The target is a DUF771 domain-containing protein from Limosilactobacillus.

Target sequence: MQELKVNDHVTVKFDEEVVLVPQAQLEDLVNQSLLGRMWKIQDVAKQLGTSREWVRDQILNNPKFANEIGKLKVQGVVVKGPGRTSPWRFKATEFAKWLDQNMTRFNWDSTK

Starting nanobody, numbered sequentially: EVQLVESGGGLVQAGGSLRLSCVASGIDFSSSLLAWYRQPPGNERDWVATIFRTITFYADSVKGRFTVSRDNAKNTLYLQMNSLEPEDTATYYCWDYFNNIWGQGTLVTVSS

This is the structural model for those sequences.
């Protein structure tokens, strides 16, 4: 049982231990959540611990994965407009699952 | 400006053959990653085959029966379909991966 005293007349009791954090820190942790988030290439790179260039070279412009990326585009998980320079967008939850399932297929020795 | 136009579809009996063409305009054809997809009636588009430079990839369901090729001088992508089955009945689309442009499709009907 953990208690937080609000004032001289009110105490809040918790059935389990809680940690008090500043609201800004909580918001930062929530913003790291995948649910409901659309990613850009820099978000993919951050998730993988690589550069944007690595993501382009090893995944997005790699013919090895083009068919799978095409399938994800049909499903709406990957979004790209017409033209080579149009931006890439990704449904974070679904694309993160794909990354995890294919982690061993990436060339980690090329860490640009 | 950028266009992909499929042709060569039609009615063919099971066991027969058909060659599809996709004429591209407004793209750098030789550097393109090009693919065939198909959409069976009432179903989602499924990947069929991909070509990038000299490298080709095929869905398991068409390996050994379908051949993708291209003629850079004619800006034309081909799909040679042999040993056709009724399950191959679909609208066939060509797709430019980097430009994210689809053709209008050509219908292939395989009768038993």
């Amino acid at each position: 049982m953990q208690e937080l005293k609000v004032n001289d007349h009110v105490t809040v009791k918790f059935d389990e231990e809680v940690v008090l954090v500043p609201q800004a820190q909580l918001e930062d942790l929530v913003n790291q959540s995948l649910l409901g988030r659309m990613w850009k290439i820099q978000d993919v790179a951050k998730q993988l611990g690589t550069s944007r260039e690595w993501v382009r070279d090893q995944i997005l412009n790699n013919p090895k994965f083009a068919n799978e990326i095409g399938k994800l585009k049909v499903q709406g998980v990957v979004v790209k407009g017409p033209g080579r320079t149009s931006p890439w967008r990704f449904k974070a939850t679904e694309f993160a699952k794909w990354l995890d399932q294919n982690m061993t297929r990436f060339n980690w020795d090329s860490t640009k | 400006e950028v266009q992909l136009v499929e042709s060569g579809g039609g009615l063919v009996q099971a066991g027969g053959s058909l060659r599809l063409s996709c004429v591209a305009s407004g793209i750098d054809f030789s550097s393109s990653l090009l693919a065939w997809y198909r959409q069976p009636p009432g179903n989602e588009r499924d990947w069929v085959a991909t070509i990038f430079r000299t490298i080709t990839f095929y869905a398991d369901s068409v390996k050994g029966r379908f051949t993708v090729s291209r003629d850079n001088a004619k800006n034309t992508l081909y799909l040679q379909m042999n040993s056709l089955e009724p399950e191959d009945t679909a609208t066939y689309y060509c797709w430019d991966y980097f430009n994210n442009i689809w053709g209008q499709g050509t219908l292939v009907t395989v009768s038993s």

All structures and effects come from computer modelling of the interface, not from measurement.

The first mutant changes binder leucine 33 to tyrosine and tyrosine 97 to phenylalanine. Leu33, in CDR1, rests on target Pro63 and Ala66. Tyr97, in CDR3, lies against target Leu60, Ala66 and Ile69 and hydrogen-bonds to the Leu60 backbone. In silico, the pair should sharply lower affinity relative to the start. No reliable complex emerges. Phenylalanine lacks the hydroxyl that probably anchors Tyr97, though either substitution could be responsible.

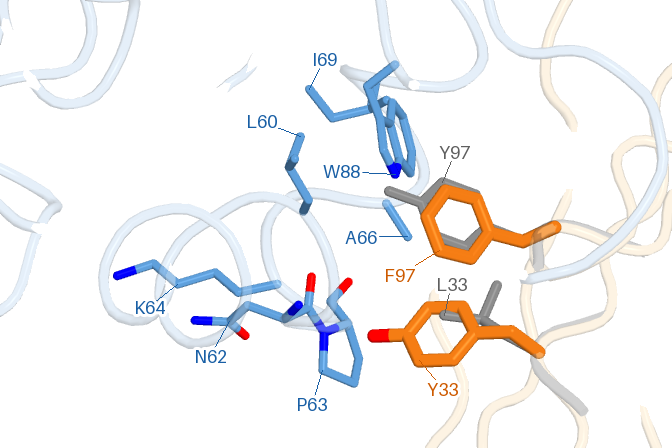
Tyr97 to phenylalanine and Leu33 to tyrosine, overlaid on the earlier pose near target Leu60, Pro63 and Ala66, with old side chains gray, new ones orange and target residues blue. Throughout, dashed lines are the polar contacts of just the one model drawn; the text counts only contacts that most of the models share.

Binder leucine 33 goes to phenylalanine and phenylalanine 52 to leucine. Both original residues touch target Pro63, Phe52 from CDR2. The predicted outcome is a large loss of affinity, with the binder's placement uncertain. Aromatic faces pack well on proline rings, so position 52 may miss its ring.

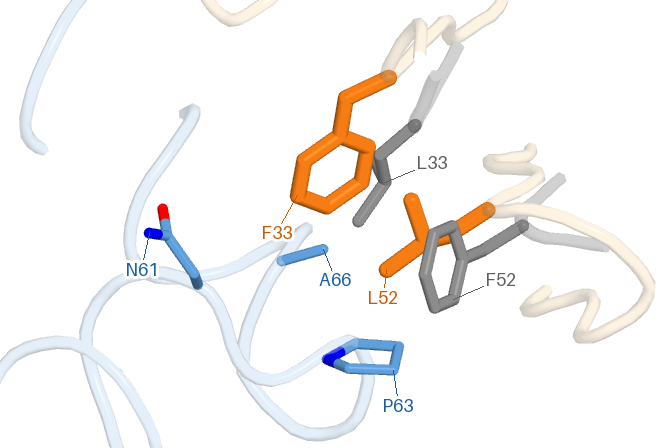
Leu33 to phenylalanine and Phe52 to leucine, beside target Asn61, Pro63 and Ala66.

Binder phenylalanine 52 becomes glutamate, and phenylalanine 57, which only grazes target Pro63 and Asn67, becomes alanine. In simulations, this mutant is predicted to bind far less favorably than the start and finds no dependable pose. A charge against nonpolar Pro63 is a plausible cost.

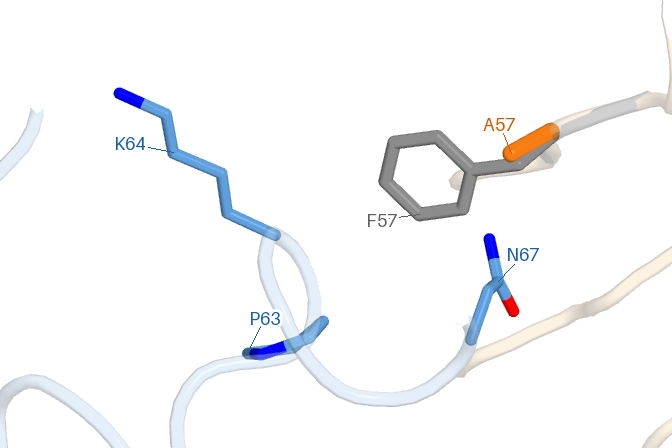
Phe57 to alanine, overlaid on the earlier pose near target Pro63, Lys64 and Asn67.

Binder serine 32, which has no stable target contact, changes to tyrosine, along with tryptophan 95 to tyrosine. Trp95 lies over target Gly70 and Lys73. Against the start, the mutant likely loses heavily on predicted binding. Its geometry is unresolved. A smaller ring may cover the helix surface at Gly70 poorly, or position 32 may lack room.

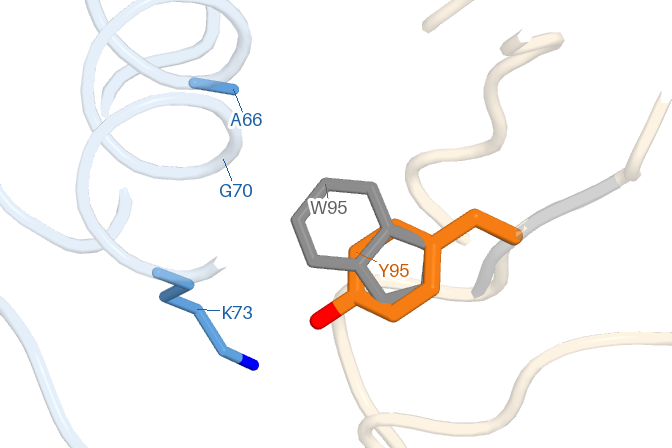
Trp95 to tyrosine, overlaid on the earlier pose near target Ala66, Gly70 and Lys73.

Binder serine 32 goes to arginine and tyrosine 97, the partner of target Leu60, to histidine. In silico, affinity should fall steeply, and no trustworthy pose forms. Histidine is shorter and more polar than tyrosine and may not reach the Leu60 backbone, but arginine's share is unknown.

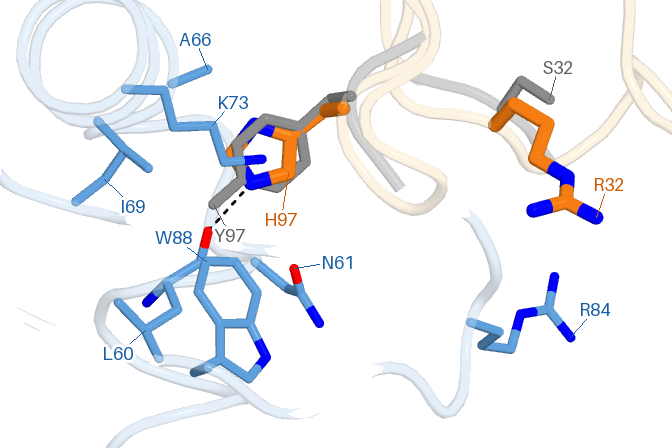
Tyr97 to histidine and Ser32 to arginine, with target Leu60, Ala66, Ile69 and Arg84.

Three binder substitutions come together: threonine 50 to asparagine, phenylalanine 57 to methionine and asparagine 100 to threonine. Thr50 hydrogen-bonds to target Asn67, which Phe57 brushes, while Asn100 touches target Lys73 and bonds to the Lys80 backbone. The prediction is a large loss of affinity, without a credible complex. Disturbing two hydrogen bonds at once may be the cause.

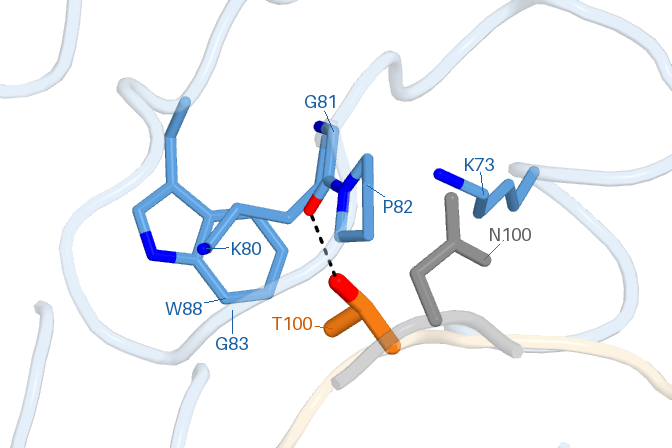
Asn100 to threonine, near target Lys73, Lys80 and Pro82.

Binder tyrosine 97 changes to isoleucine and asparagine 100 to lysine, at the contacts with target Leu60 and with Lys73 and Lys80, respectively. The mutant is computed to bind much less favorably than the start and cannot be placed with confidence. Isoleucine has no side-chain hydrogen bond to offer, and the new lysine may be repelled by the target's two.

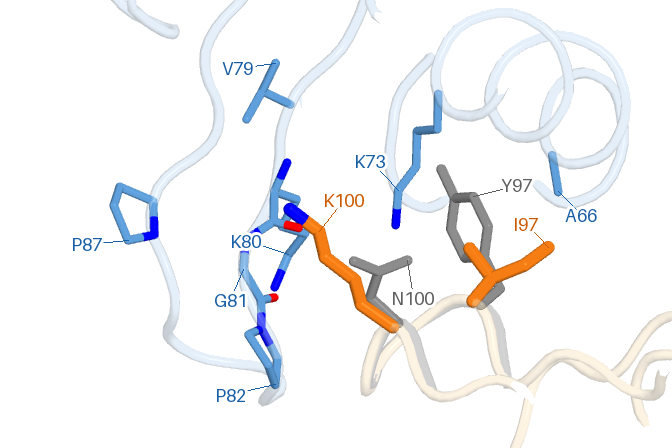
Tyr97 to isoleucine and Asn100 to lysine, overlaid on the earlier pose near target Ala66, Lys73 and Lys80.

Binder serine 31 becomes tryptophan, leucine 33 phenylalanine and phenylalanine 98 tyrosine. Ser31 hardly reaches target Arg84, Leu33 sits on Pro63 and Ala66, and Phe98 meets Asn61 and Arg84. Against the start, this mutant likely wins on predicted binding, and it becomes the best design so far. Trp31 packs against Arg84, and Phe33 extends its coverage to Asn61 and Asn62. Tyr98 hydrogen-bonds to Asn61 and adds contact with target Lys80 and Gly83. Broader aromatic surfaces and the added hydroxyl plausibly help, though their shares cannot be separated.

The pose also shifts. The hydrogen bond to target Asn67 passes from binder Trp47 and Thr50 to framework Tyr37, and Thr50 now touches target Pro63. Binder Asn99 loses its backbone-to-backbone bond with target Gly83, although it still bonds to that residue.

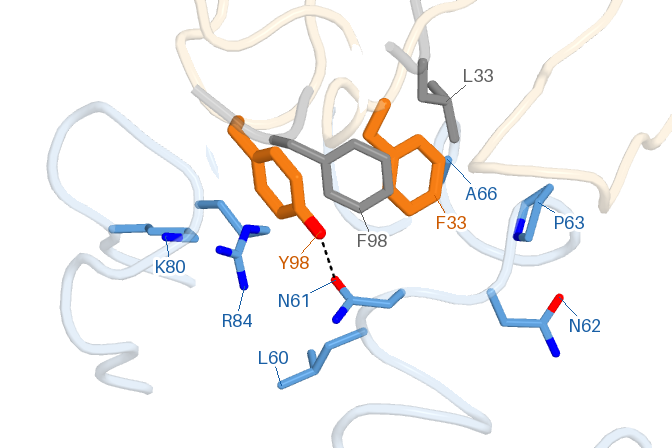
Phe98 to tyrosine and Leu33 to phenylalanine, with target Asn61, Pro63, Ala66 and Arg84.

On this new background, binder phenylalanine 52 goes to histidine, phenylalanine 57 to glycine and tyrosine 98 to alanine. Phe52 now touches target Asn61 and Pro63, Phe57 touches Pro63 and Lys64, and Tyr98 spans Asn61 and Arg84. In silico, these changes should greatly lower affinity. No convincing pose remains, perhaps because two rings vanish and the third turns polar.

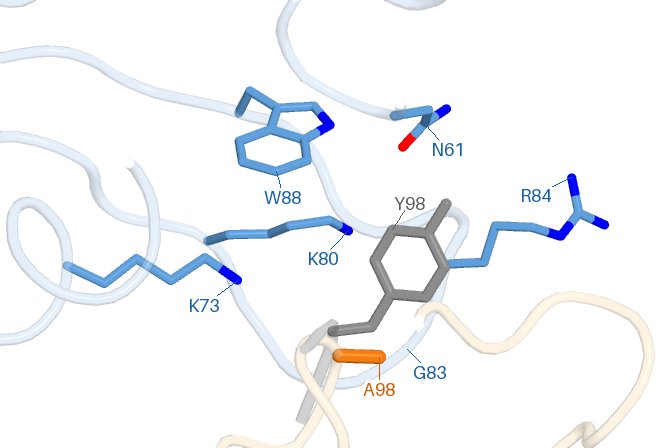
Tyr98 to alanine, overlaid on the earlier pose near target Asn61, Gly83 and Arg84.

Binder phenylalanine 52, on target Asn61 and Pro63, changes to leucine, and tyrosine 97 to phenylalanine. Tyr97 has by now added target Trp88 and a backbone bond to Lys73 to its contacts. A large loss of affinity is predicted, with no reliable structure. Each substitution has appeared in an earlier losing pair, so both the ring at 52 and the hydroxyl at 97 remain suspects.

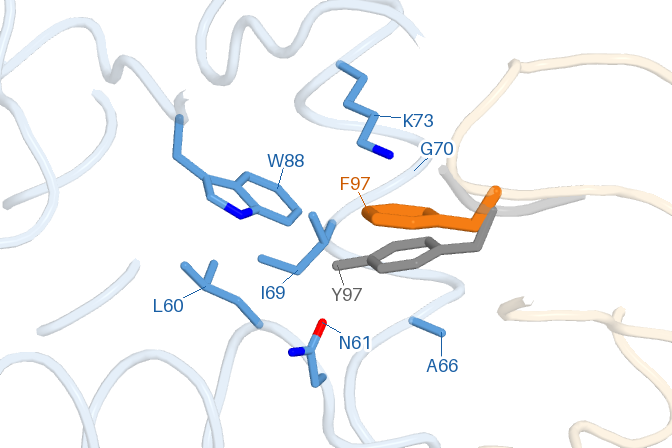
Tyr97 to phenylalanine, overlaid on the earlier pose near target Leu60, Ile69 and Trp88.

Binder phenylalanine 57, against target Pro63 and Lys64, becomes threonine, and tyrosine 98, against Asn61 and Arg84, becomes arginine. From simulations, the mutant is expected to bind far less favorably than the best design so far, and its position is undetermined. Arginine would bring positive charge close to target Lys80 and Arg84, a possible source of repulsion.

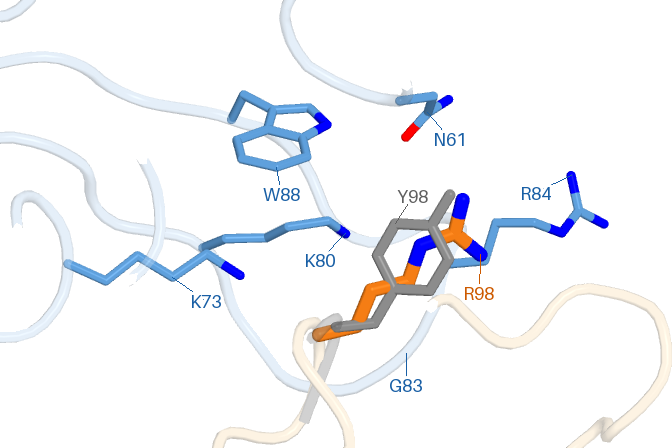
Tyr98 to arginine, overlaid on the earlier pose near target Asn61, Lys80 and Arg84.

Binder tyrosine 97 goes to leucine and asparagine 99 to isoleucine. The original residues hydrogen-bond to the target backbone at Leu60 and Gly83, respectively. Against the best design so far, the mutant likely loses on modelled binding by a wide margin. No firm pose results, and since neither new side chain can hydrogen-bond, CDR3 may lose its anchoring.

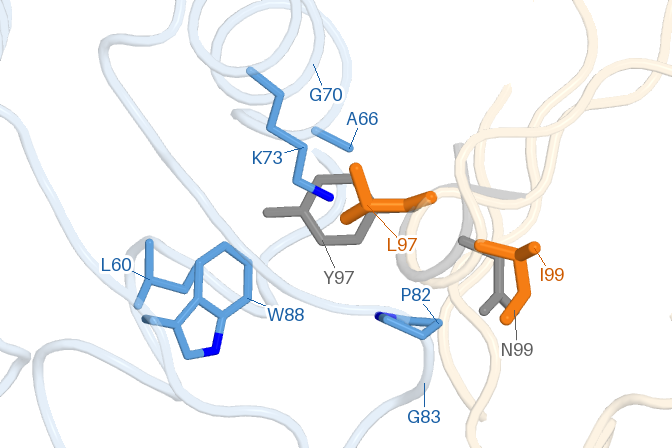
Tyr97 to leucine and Asn99 to isoleucine, overlaid on the earlier pose near target Leu60, Gly83 and Trp88.

Binder phenylalanine 57 changes to glycine and tyrosine 97 to histidine, at the contacts with target Pro63 and Lys64 and with the pocket around Leu60. In silico, affinity should drop markedly, and the complex is poorly defined. Histidine may underfill the pocket, while glycine could loosen CDR2.

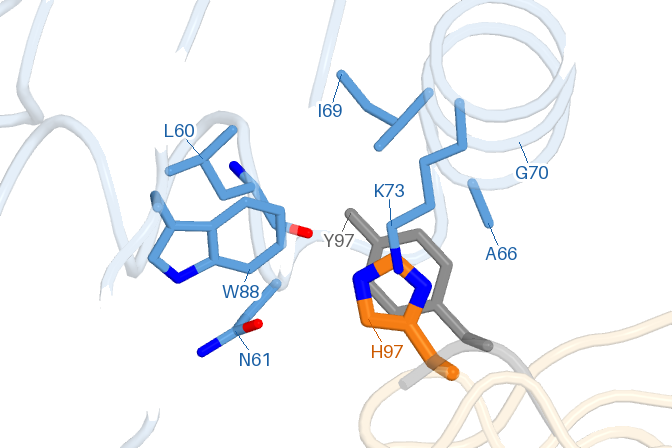
Tyr97 to histidine, among target Leu60, Ala66, Ile69 and Trp88.

Binder serine 32 becomes alanine and asparagine 100 becomes tryptophan. In the current pose, neither holds a lasting target contact. The predicted outcome is a gain of affinity, and both substitutions are carried forward. Ala32 stays off the target, but Trp100 packs on target Lys73 and Lys80 and hydrogen-bonds to the Lys80 backbone. An indole can lie along lysine's hydrocarbon stem and donate a hydrogen bond, making Trp100 the likelier contributor, though it is not tested alone. Binder Tyr98 gains a backbone-to-backbone bond with target Gly83 and leaves Lys80. Binder Phe33 slips off target Asn62, and Tyr97 gives up its bond to Lys73.

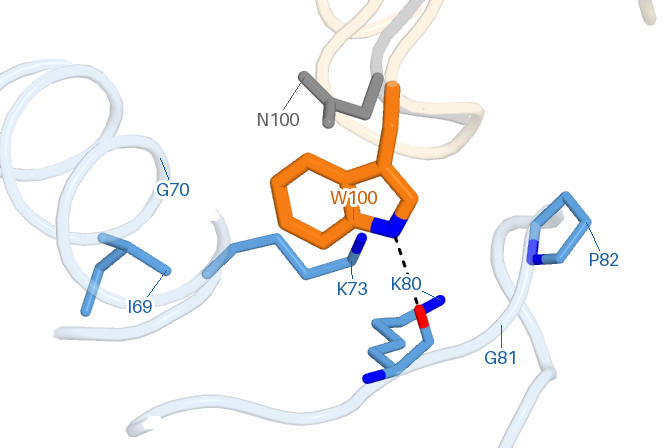
Asn100 to tryptophan, beside target Lys73, Lys80 and Pro82.

Binder threonine 50, on target Pro63, goes to isoleucine, and phenylalanine 57, on Pro63 and Lys64, to glutamine. The mutant is predicted to bind more favorably than the best design so far and replaces it. Ile50 touches target Ala66 as well as Pro63, while Gln57 keeps both earlier contacts. With Thr50 no longer bonding to target Asn67, a larger nonpolar side chain probably suits this patch. Glutamine may also help beside charged Lys64, and it shows that position 57 can do without a ring.

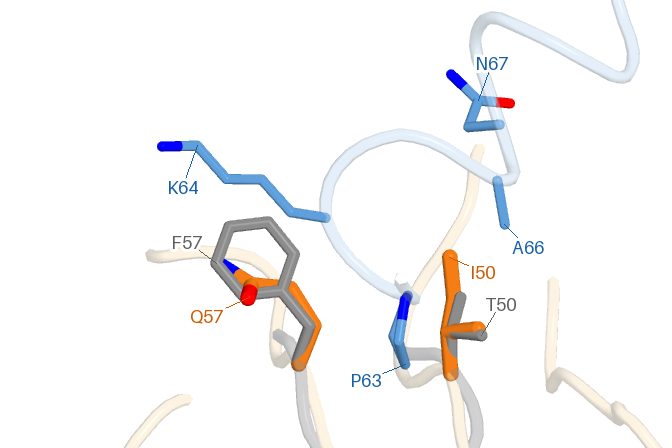
Thr50 to isoleucine and Phe57 to glutamine, with target Pro63, Lys64, Ala66 and Asn67.

Binder tyrosine 97 changes to histidine and tyrosine 98 to leucine. Their side chains hydrogen-bond to target Leu60 and Asn61 and pack on Trp88 and Arg84, respectively. Against the best design so far, the mutant likely loses badly on computed binding. It has no dependable pose, which fits the two tyrosines serving as anchors.

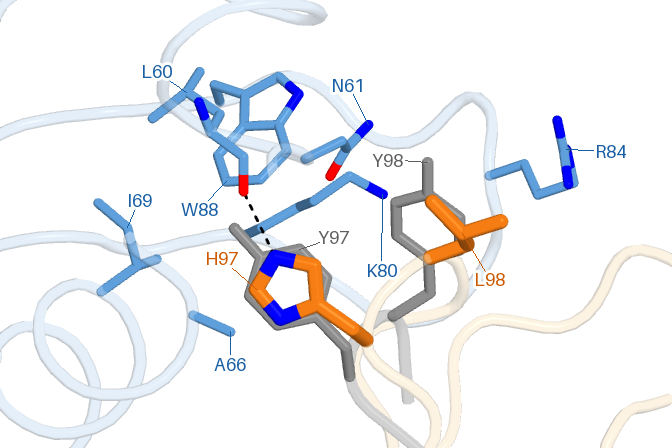
Tyr97 to histidine and Tyr98 to leucine, near target Leu60, Asn61, Arg84 and Trp88.

Binder phenylalanine 52, on target Asn61 and Pro63, becomes tyrosine, and isoleucine 55, on Pro63, becomes leucine. In silico, the pair should leave affinity about the same, and it is not kept. The contacts are unchanged, probably because the ring at 52 and the hydrophobic bulk at 55 both survive.

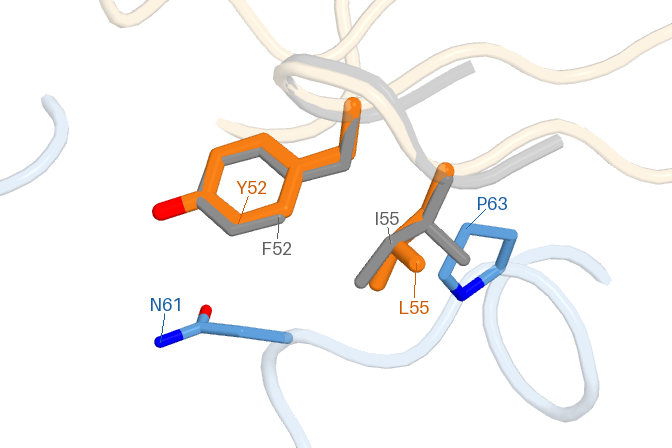
Phe52 to tyrosine and Ile55 to leucine, beside target Asn61 and Pro63.

The best design overall carries Trp31, Ala32, Phe33, Ile50, Gln57, Tyr98 and Trp100. It has a confidently modelled interface and is predicted to bind far better than the start.

Final sequence: EVQLVESGGGLVQAGGSLRLSCVASGIDFSWAFLAWYRQPPGNERDWVAIIFRTITQYADSVKGRFTVSRDNAKNTLYLQMNSLEPEDTATYYCWDYYNWIWGQGTLVTVSS

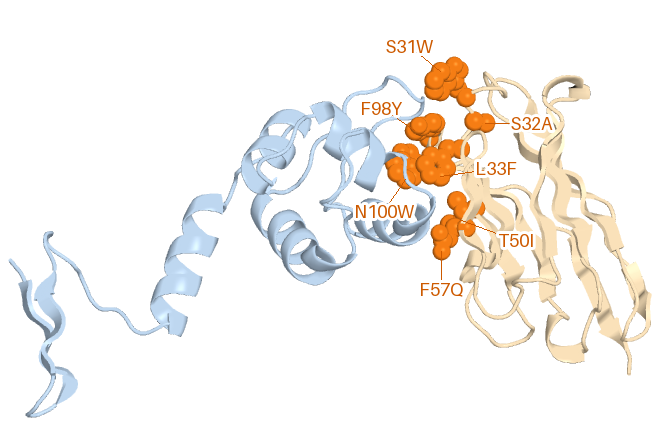
The final complex, with the target pale blue, the binder pale orange and substituted side chains as orange spheres.

The predictions favor a binder that covers the target's helical surface around Pro63 and Ala66 with nonpolar side chains: phenylalanine at 33, isoleucine at 50, phenylalanine or tyrosine at 52, and isoleucine or leucine at 55. Glutamine fits at 57, beside target Lys64, while binder Trp95 covers target Ala66 and Gly70 and framework Tyr37 bonds to target Asn67.

They also favor CDR3 side chains that combine packing with hydrogen bonding. Binder Tyr97 reaches the target's Leu60 backbone, Tyr98 bonds to Asn61, and Trp100 lies on Lys73 and Lys80, with Asn99 holding the Gly83 backbone. Binder Trp31 joins Tyr98 against target Arg84.

The changes to avoid are replacing Tyr97, removing the six-membered ring at 52 or 98, shrinking Trp95, putting bulk at 32, and placing positive charge at 98 or 100 near the target's basic residues. Every mutant tested combines substitutions, so these are predicted patterns rather than isolated effects.